Editing an antibody Fv against a BppU N-terminal domain-containing protein

The surface this Fv covered on its target, a BppU N-terminal domain-containing protein, consisted of several strands and adjoining loops. It offered a small hydrophobic patch, a loop with two consecutive asparagines, and a mix of lysines and acidic residues. All structures and binding outcomes here were predicted, not measured.

Target sequence: MDEVQLTKGDSLNFIFEIEETKQDLESCFFTCVKNKGDTNYAFIKSLNNGIKKVKTTGNSVIYSVRVAPEDTKNLDGTEYFAELKIKIDNDVFTPFQIILKFIDSIYKGVV

Starting design: VH: QVQLVESGAEVKKPGSSVKVSCKASGGDFPYLDFSWVRQAPGRGLEWMGRFNVFTGTTNYAQNFPGRVTITADKSTSTVYMELRSLTSDDTAVYYCARVLANNTLDVWGQGTMVTVSS VL: AIRMTQSPSTLSASVGDRVTITCRASQTIEDNLAWYQQKPGKAPKLLIYDADTLRSGVPSRFSGSGSGTEFTLTISSLQPDDFATYYCQQGYDEDPVTFGQGTRLEIK

In silico complex, binder last:
């Protein structure tokens, strides 16, 4: 499982590509939990709420995911688990899972 | 194929509330995303808000401050829109719709007429 | 909120005519624009999304174009079934969804 280090309150932006289709995803979610198996999210992103369709090219569709400062600035832990889950037709996939390692911001004021 | 069926027409008095239902079929309800849109007689379309069933996330239009609540019942595959403190300006047809990427509304309910009169 | 302005408000045309309806956004919405058709007493029906993508089952005489702030819906050869009201809709980012005020297409 890949690891990504972030400062609490920073932005994170990434993209993913669904190949061999021009069809939109029915849904997708980027979920972050403190402990594996939790049913309460530290934060979650979904289509039109942090996940955006960017473009369709050839036989693929590209989406972007934005984790905003407010999603992470008040987290009380240092190691979190996140995954991208997508739904196409009747199928559900988990293209990747990552560990988010958060460090505290040195500046504690409002930016 | 997703289909949306709304509750029947309602007649309400000013100051009361209305709760319109939208039952979904033909899809996987926990993965659906919904918007509510209304249309006053002879007028255009006005977005009211959206609700994602899986995340519970809501977004409300600013022109209904504190008056709209959108909820869901997964056991009945039904989304609800409650509009409070009704006035005659709220007389309209209320539509639910399924939301896809870029807020595209691809499937619509048949509409619920709500009439507010004294 | 992003304001959407359609023109014209009413359009009179004959069967077989080529018609164009325009939609202008108050700021860039990239290609995040949809077109809907509505007939009296019926719910709106999605025609075009992402500015230029035709929904499956919509006749090929309908087309969309534009990006940024200027968009058009074109019907290449008007049919009797096309007399209706048309709405554009922006879905840009996480901002509130807004619709144009509508264009009523009437038989001449």
């Amino acid at each position: 499982m890949d690891e990504v280090q972030l400062t609490k309150g920073d932005s994170l932006n990434f993209i993913f590509e669904i190949e061999e289709t021009k069809q939109d995803l029915e849904s997708c979610f980027f979920t972050c939990v403190k402990n594996k198996g939790d049913t309460n999210y530290a934060f979650i992103k979904s289509l039109n709420n942090g996940i955006k369709k960017v473009k369709t090219t050839g036989n693929s569709v590209i989406y972007s995911v934005r984790v905003a400062p407010e999603d992470t600035k008040n987290l009380d832990g240092t190691e979190y688990f996140a995954e991208l889950k997508i739904k196409i037709d009747n199928d559900v996939f988990t293209p990747f899972q990552i560990i988010l390692k958060f460090i505290d911001s040195i500046y504690k004021g409002v930016v | 194929q997703v289909q949306l069926v709304e509750s029947g027409a309602e007649v309400k008095k000013p100051g009361s509330s209305v709760k319109v239902s939208c039952k979904a079929s033909g899809g996987d309800f926990p993965y659906l995303d919904f918007s509510w849109v209304r249309q006053a007689p002879g007028r255009g379309l006005e977005w009211m808000g959206r609700f994602n069933v899986f995340t519970g996330t809501t977004n409300y239009a600013q022109n209904f401050p504190g008056r709209v609540t959108i909820t869901a019942d997964k056991s009945t595959s039904t989304v609800y829109m409650e509009l409070r403190s009704l006035t005659s300006d709220d007389t309209a047809v209320y539509y639910c719709a399924r939301v896809l990427a870029n807020n595209t509304l691809d499937v619509w309910g048949q509409g619920t007429m709500v009439t507010v009169s004294s | 909120a992003i304001r959407m302005t359609q023109s014209p408000s009413t359009l009179s045309a004959s069967v077989g005519d080529r018609v164009t309806i325009t939609c202008r956004a108050s700021q860039t919405i990239e290609d995040n624009l949809a077109w809907y058709q509505q007939k009296p007493g019926k719910a709106p029906k999605l025609l075009i999304y992402d500015a230029d993508t035709l929904r499956s089952g919509v006749p090929s005489r309908f087309s969309g174009s534009g990006s940024g702030t200027e968009f058009t819906l074109t019907i290449s050869s008007l049919q009797p079934d096309d007399f209706a009201t048309y709405y554009c809709q922006q879905g840009y980012d996480e901002d509130p969804v807004t619709f144009g005020q509508g264009t009523r297409l009437e038989i001449k």

H: and L: mark the binder's heavy and light chains, and unprefixed residues belong to the target. Numbering is sequential along each chain, not an antibody scheme. Each step was made on the current lead, initially the starting design, and compared with it.

Step 1 combined H:L100F and H:N103V in CDR-H3. Both original residues made backbone hydrogen bonds to N48, and H:N103 also rested against it. The change seemed to hurt predicted binding badly. No reliable pose emerged, but a bulkier ring or a beta-branched valine may have distorted the loop around N48.

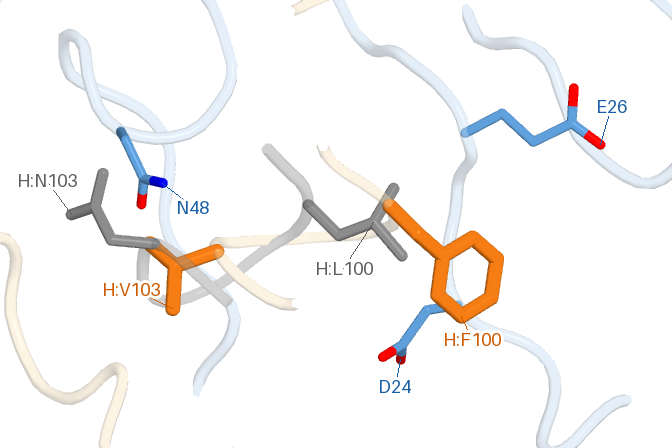
H:L100F and H:N103V near D24, E26 and N48, with old side chains gray, new ones orange and target residues blue. In every panel, a dashed line is a polar contact in that particular model; the description keeps to bonds found in a majority of the models.

Step 2 paired H:F54L, at a CDR-H2 ring lying against F29 and I44, with L:D50W, at an aspartate that bridged to K53 near D24. Predicted affinity worsened sharply, and the complex could not be modelled confidently. Losing either the aromatic contact or the salt bridge could have been responsible.

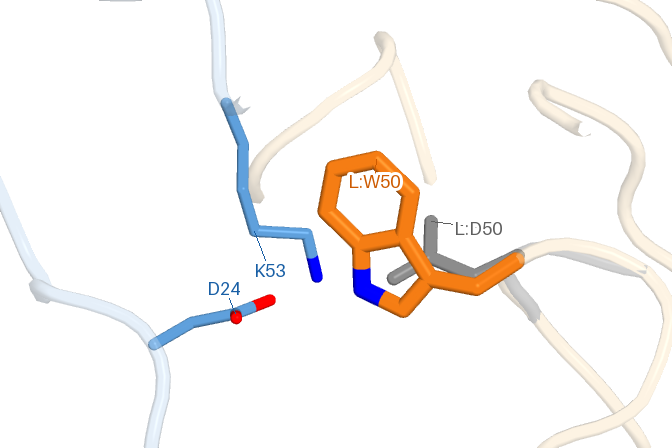
L:D50W laid onto the earlier design's pose, with target D24 and K53.

Step 3 was H:A101Q, at a CDR-H3 alanine nestled against K53. With it introduced, computed affinity fell steeply. There was no dependable pose to inspect, though the site plausibly lacked room for glutamine.

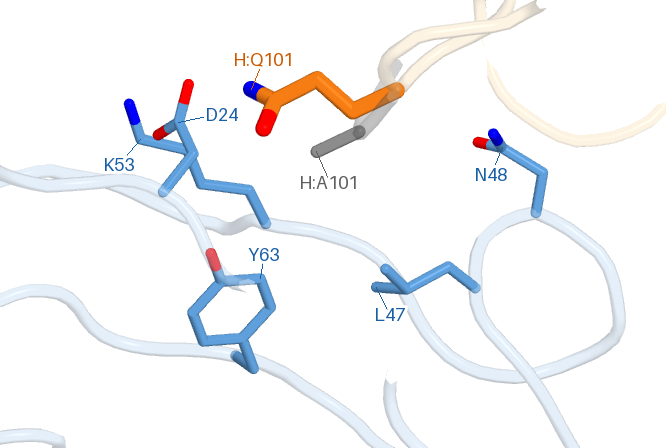
H:A101Q among target D24, L47, N48, K53 and Y63.

Step 4 made H:L32Y and H:T104R, at two positions without consistent target contacts. The predictions suggested a more potent binder, and it became the current lead. H:R104 formed a salt bridge with D24, despite lying near the positive K53, and H:Y32 grazed K87. Meanwhile K52 gained a hydrogen bond from H:N102 and lost its bridge to L:E30. The new charge pair was an attractive explanation, but neither edit was tested alone.

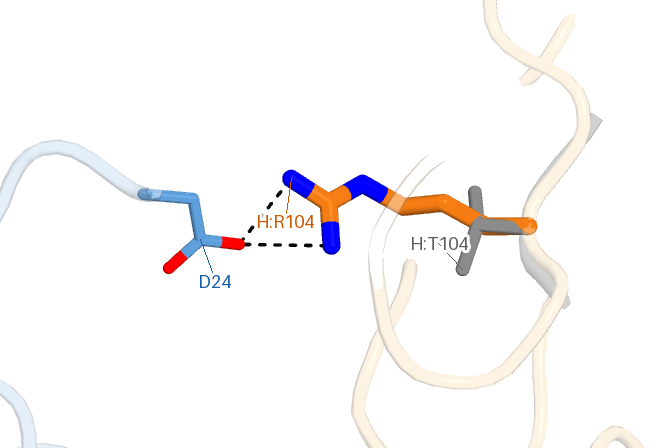
H:T104R with target D24.

Step 5 combined H:N52D, where the asparagine brushed F29 and S46, with L:N32E, where it hydrogen-bonded to K52. The change appeared to hurt modelled binding severely, leaving no trustworthy pose. One possible cost was stripping water from a new carboxylate beside the hydrophobic F29.

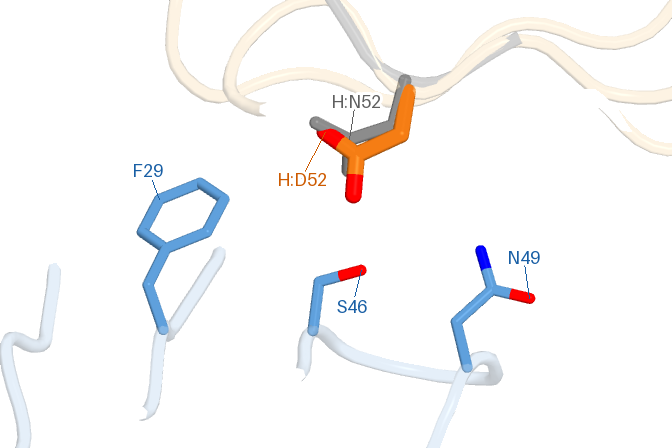
H:N52D laid onto the earlier design's pose, with target F29, S46 and N49.

Step 6 was H:F54Y, at the ring covering F29 and I44. Predicted affinity improved, and the edit was carried forward. Tyrosine kept both contacts, while H:Y31 lost its packing against F29. The contacts did not explain the gain, although a hydroxyl might suit the exposed edge of a hydrophobic patch.

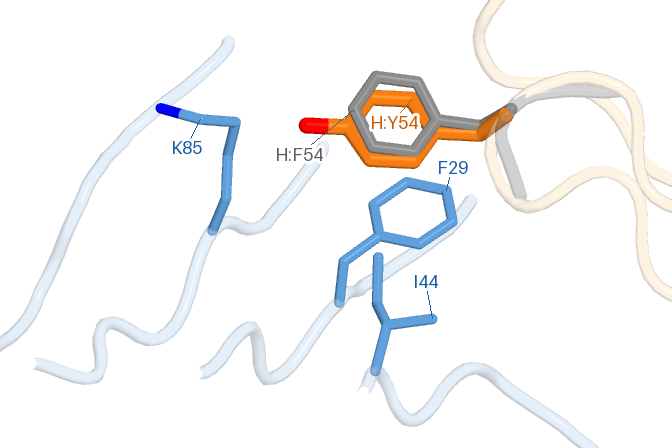
H:F54Y with target F29, I44 and K85.

Step 7 put H:Y54V at that same F29 and I44 contact and added L:E94S, at a glutamate that lay against N49 and hydrogen-bonded to the G50 backbone. With these introduced, expected affinity fell. Valine reached only F29, which H:Y31 regained and H:T55 lost, and serine merely skimmed N48. Both replacements were probably too short, though their shares of the loss were unknown.

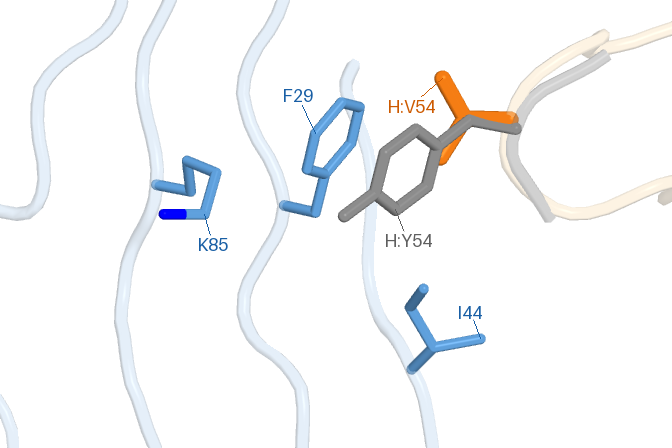
H:Y54V with target F29, I44 and K85.

Step 8 paired H:N52M, at the light contact with F29 and S46, with H:N103D, at a residue holding N48 through packing and a backbone hydrogen bond. The pair was predicted to leave the binder far less potent. Methionine settled against N48 and N49, and aspartate retained the N48 contacts. However, H:T55 lost its backbone bond to Y41, and both H:N102 and L:N32 let go of K52. The added bulk or charge may have unsettled the surrounding polar network.

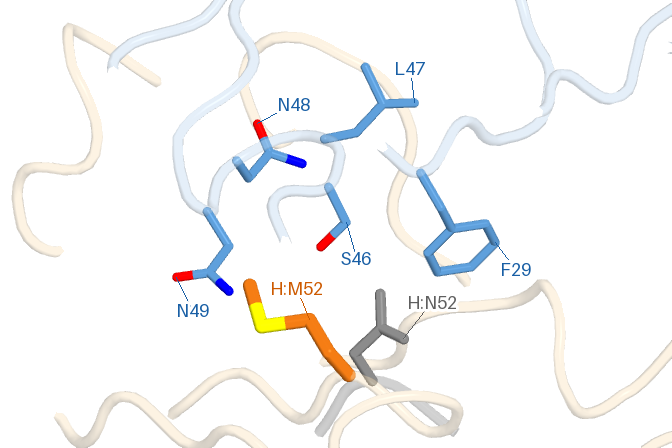
H:N52M with target F29, S46, L47, N48 and N49.

Step 9 made H:Y31D and H:Y32L in CDR-H1. The first tyrosine leaned on K87 and V92, and the second grazed E26 and K87. The change seemed to hurt computed binding. H:D31 gained a salt bridge to K87, but H:L32 had no lasting contact, and packing disappeared between H:D28 and K87 and between H:L100 and E26. A charge pair apparently could not replace what the two rings supplied.

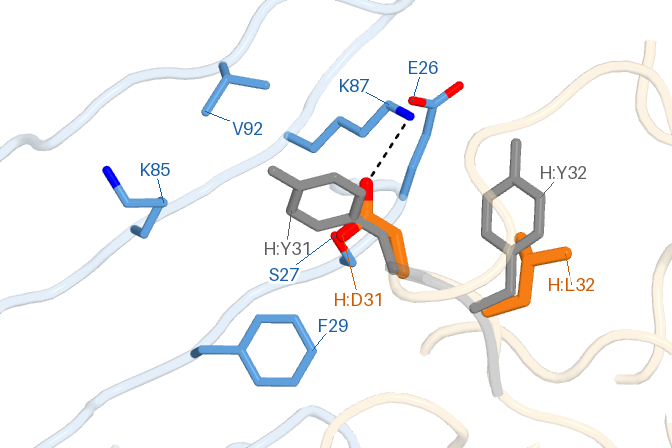
H:Y31D and H:Y32L with target E26, S27, F29, K85, K87 and V92.

Step 10 combined H:N102G and H:R104H. The asparagine had bonded to K52 and, through its backbone, to N48, while the arginine had bridged to D24. Modelled affinity worsened greatly. Glycine kept only the backbone bond, and histidine found no stable partner. L:N32 also lost K52, and H:A101 moved from K53 to L47. Histidine, shorter and mostly neutral, was probably a poor match for D24, and glycine may have loosened the loop.

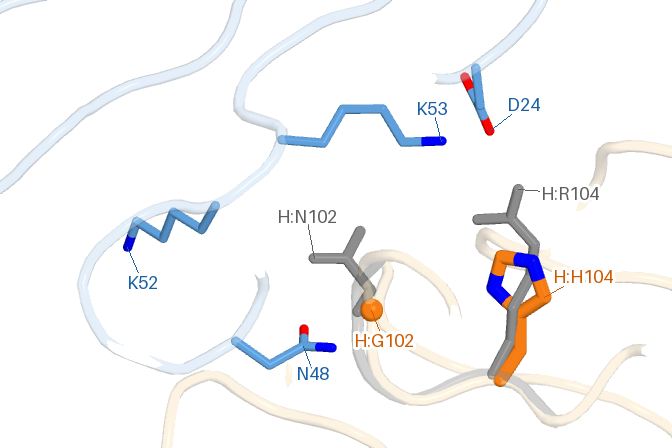
H:N102G and H:R104H with target D24, N48, K52 and K53.

Step 11 made H:A101S and L:D93K, at residues resting against K53 and K52 respectively. With both introduced, predicted affinity fell. Serine preserved the K53 contact, whereas the new lysine left K52 and only brushed N48. Repulsion between the lysines was plausible, but a cost from serine could not be excluded.

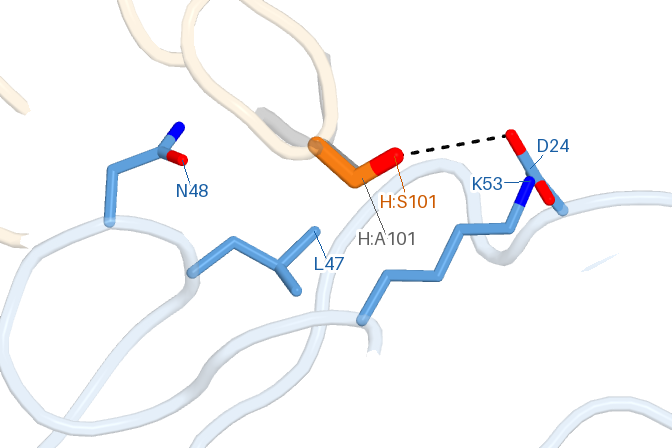
H:A101S with target D24, L47, N48 and K53.

Step 12 lengthened two side chains by one methylene each, through H:D33E and H:N103Q. The aspartate had scarcely reached L47 and N48, while the asparagine had packed against N48 and bonded to it through the backbone. The models pointed to a more potent binder, which became the current lead. H:E33 hydrogen-bonded to N48 and N49, H:Q103 kept the existing contacts, and H:N59 gained a bond to N49. The glutamate's extra reach likely helped, though glutamine may also have contributed.

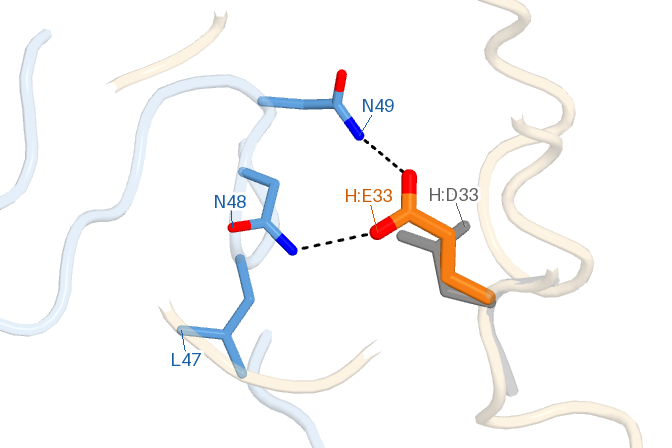
H:D33E with target L47, N48 and N49.

Step 13 paired H:T57E, at a faint contact with N49, with L:E94D, at a residue that lay against N48 and N49 and bonded to the G50 backbone. The change seemed to hurt predicted binding. H:E57 packed and hydrogen-bonded with N49, and H:R98 gained a bridge to E26, but L:D94 only grazed its former partners. The hydrogen bonds from H:T55 to Y41, H:N59 to N49 and H:N102 to K52 also vanished. As in step 7, shortening L:E94 may have been costly.

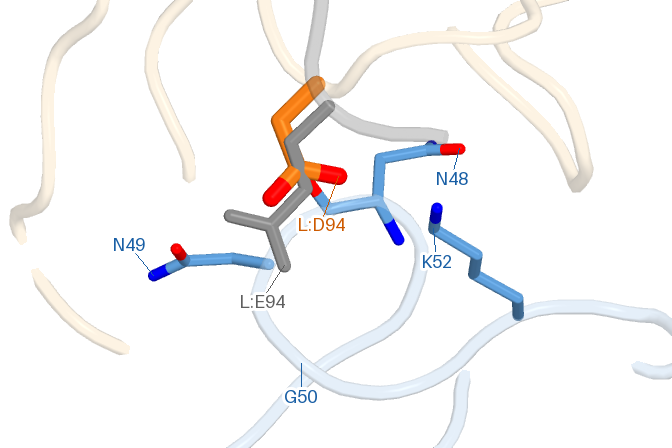
L:E94D with target N48, N49, G50 and K52.

Step 14 combined H:Y32L, at the ring skimming E26 and K87, with H:R104K, at the bridge to D24. Computed affinity worsened markedly. Lysine kept that bridge, but leucine made no consistent contact and the pose shifted. H:Y31 moved onto F29, I44 and S46 and lost its backbone bond to S27, while H:D28 lost K87. Step 9 had also included H:Y32L and disturbed H:D28, so the tyrosine may have braced CDR-H1, although neither step isolated it.

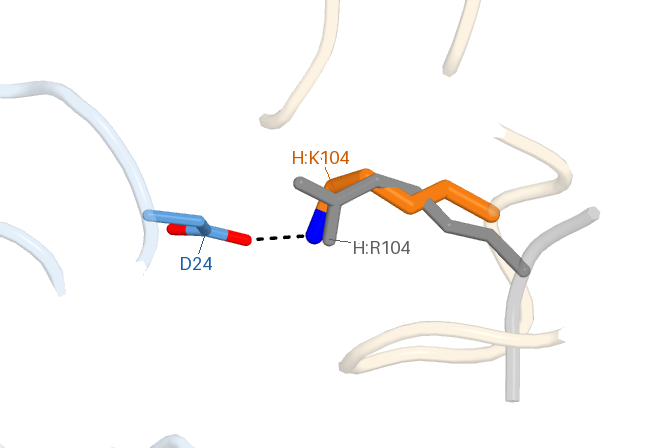
H:R104K with target D24.

Step 15 was H:E33A, at the glutamate bonded to N48 and N49. With alanine introduced, expected affinity dropped a long way. Both bonds disappeared, along with the packing of H:R50 against N48. This single edit showed that the side chain mattered in the models, probably both for gripping the loop and for positioning the arginine.

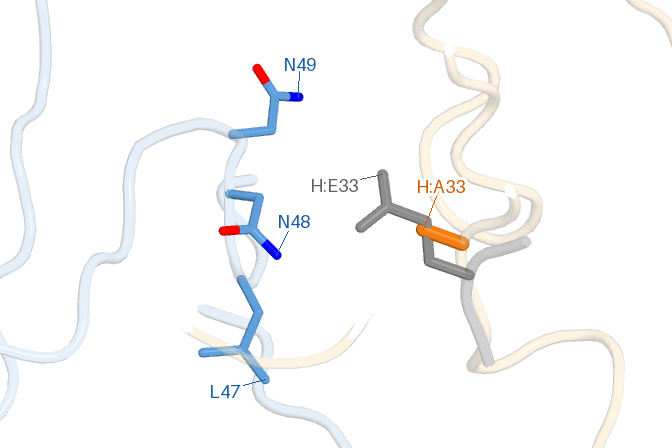
H:E33A with target L47, N48 and N49.

Step 16 was H:Y31F, at a residue that lay against K87 and V92 and made a backbone hydrogen bond to S27. The binder was predicted to be about as potent as the current lead, and the edit was not kept. Phenylalanine preserved those contacts, suggesting that the hydroxyl added little.

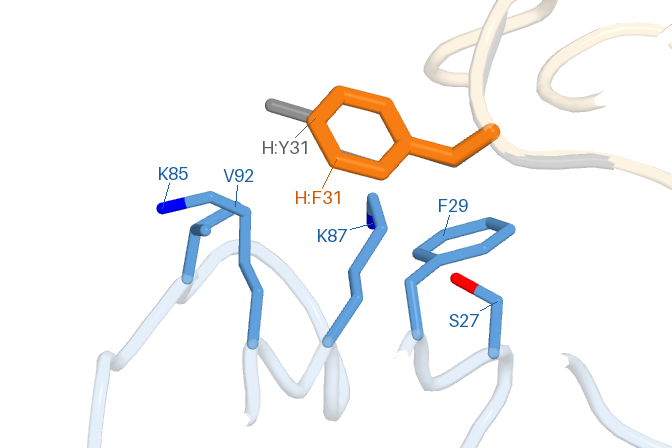
H:Y31F with target S27, F29, K85, K87 and V92.

The best design overall came from step 12 and carried H:L32Y, H:D33E, H:F54Y, H:N103Q and H:T104R, with the light chain unchanged. It was predicted to bind far better than the starting design, with a confidently modelled interface.

Final design: VH: QVQLVESGAEVKKPGSSVKVSCKASGGDFPYYEFSWVRQAPGRGLEWMGRFNVYTGTTNYAQNFPGRVTITADKSTSTVYMELRSLTSDDTAVYYCARVLANQRLDVWGQGTMVTVSS VL: AIRMTQSPSTLSASVGDRVTITCRASQTIEDNLAWYQQKPGKAPKLLIYDADTLRSGVPSRFSGSGSGTEFTLTISSLQPDDFATYYCQQGYDEDPVTFGQGTRLEIK

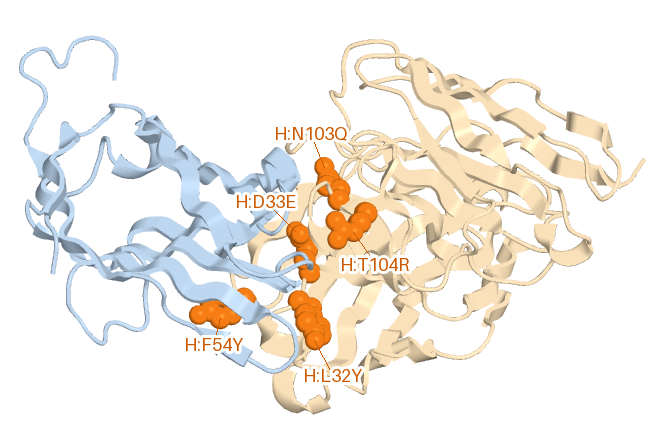
The whole final complex, with the target pale blue, the binder pale orange and side chains that differ from the start as orange spheres.

Taken together, the predictions favored a binder that surrounded N48, N49 and G50 with hydrogen bonds. The clearest requirement was H:E33, supported by H:R50, H:N59, a full-length L:E94 and the CDR-H3 backbone at H:L100, H:N102 and H:Q103. They also favored aromatic rings, with tyrosine at H:54 over F29 and I44, tyrosine or phenylalanine at H:31 against K87 and V92, and probably tyrosine at H:32. The charged residues were best matched by H:R104 at D24, L:D50 at K53 and H:D28 at K87, with neutral amides from H:N102 and L:N32 at K52.

The models argued most directly against enlarging H:A101 to glutamine or trimming H:E33 to alanine. Paired edits gave less certain warnings against shortening L:E94, replacing H:N52, removing the aromatic rings, or placing a positive charge beside K52. A new salt bridge or hydrogen bond was not enough to raise predicted affinity when several established contacts were lost with it.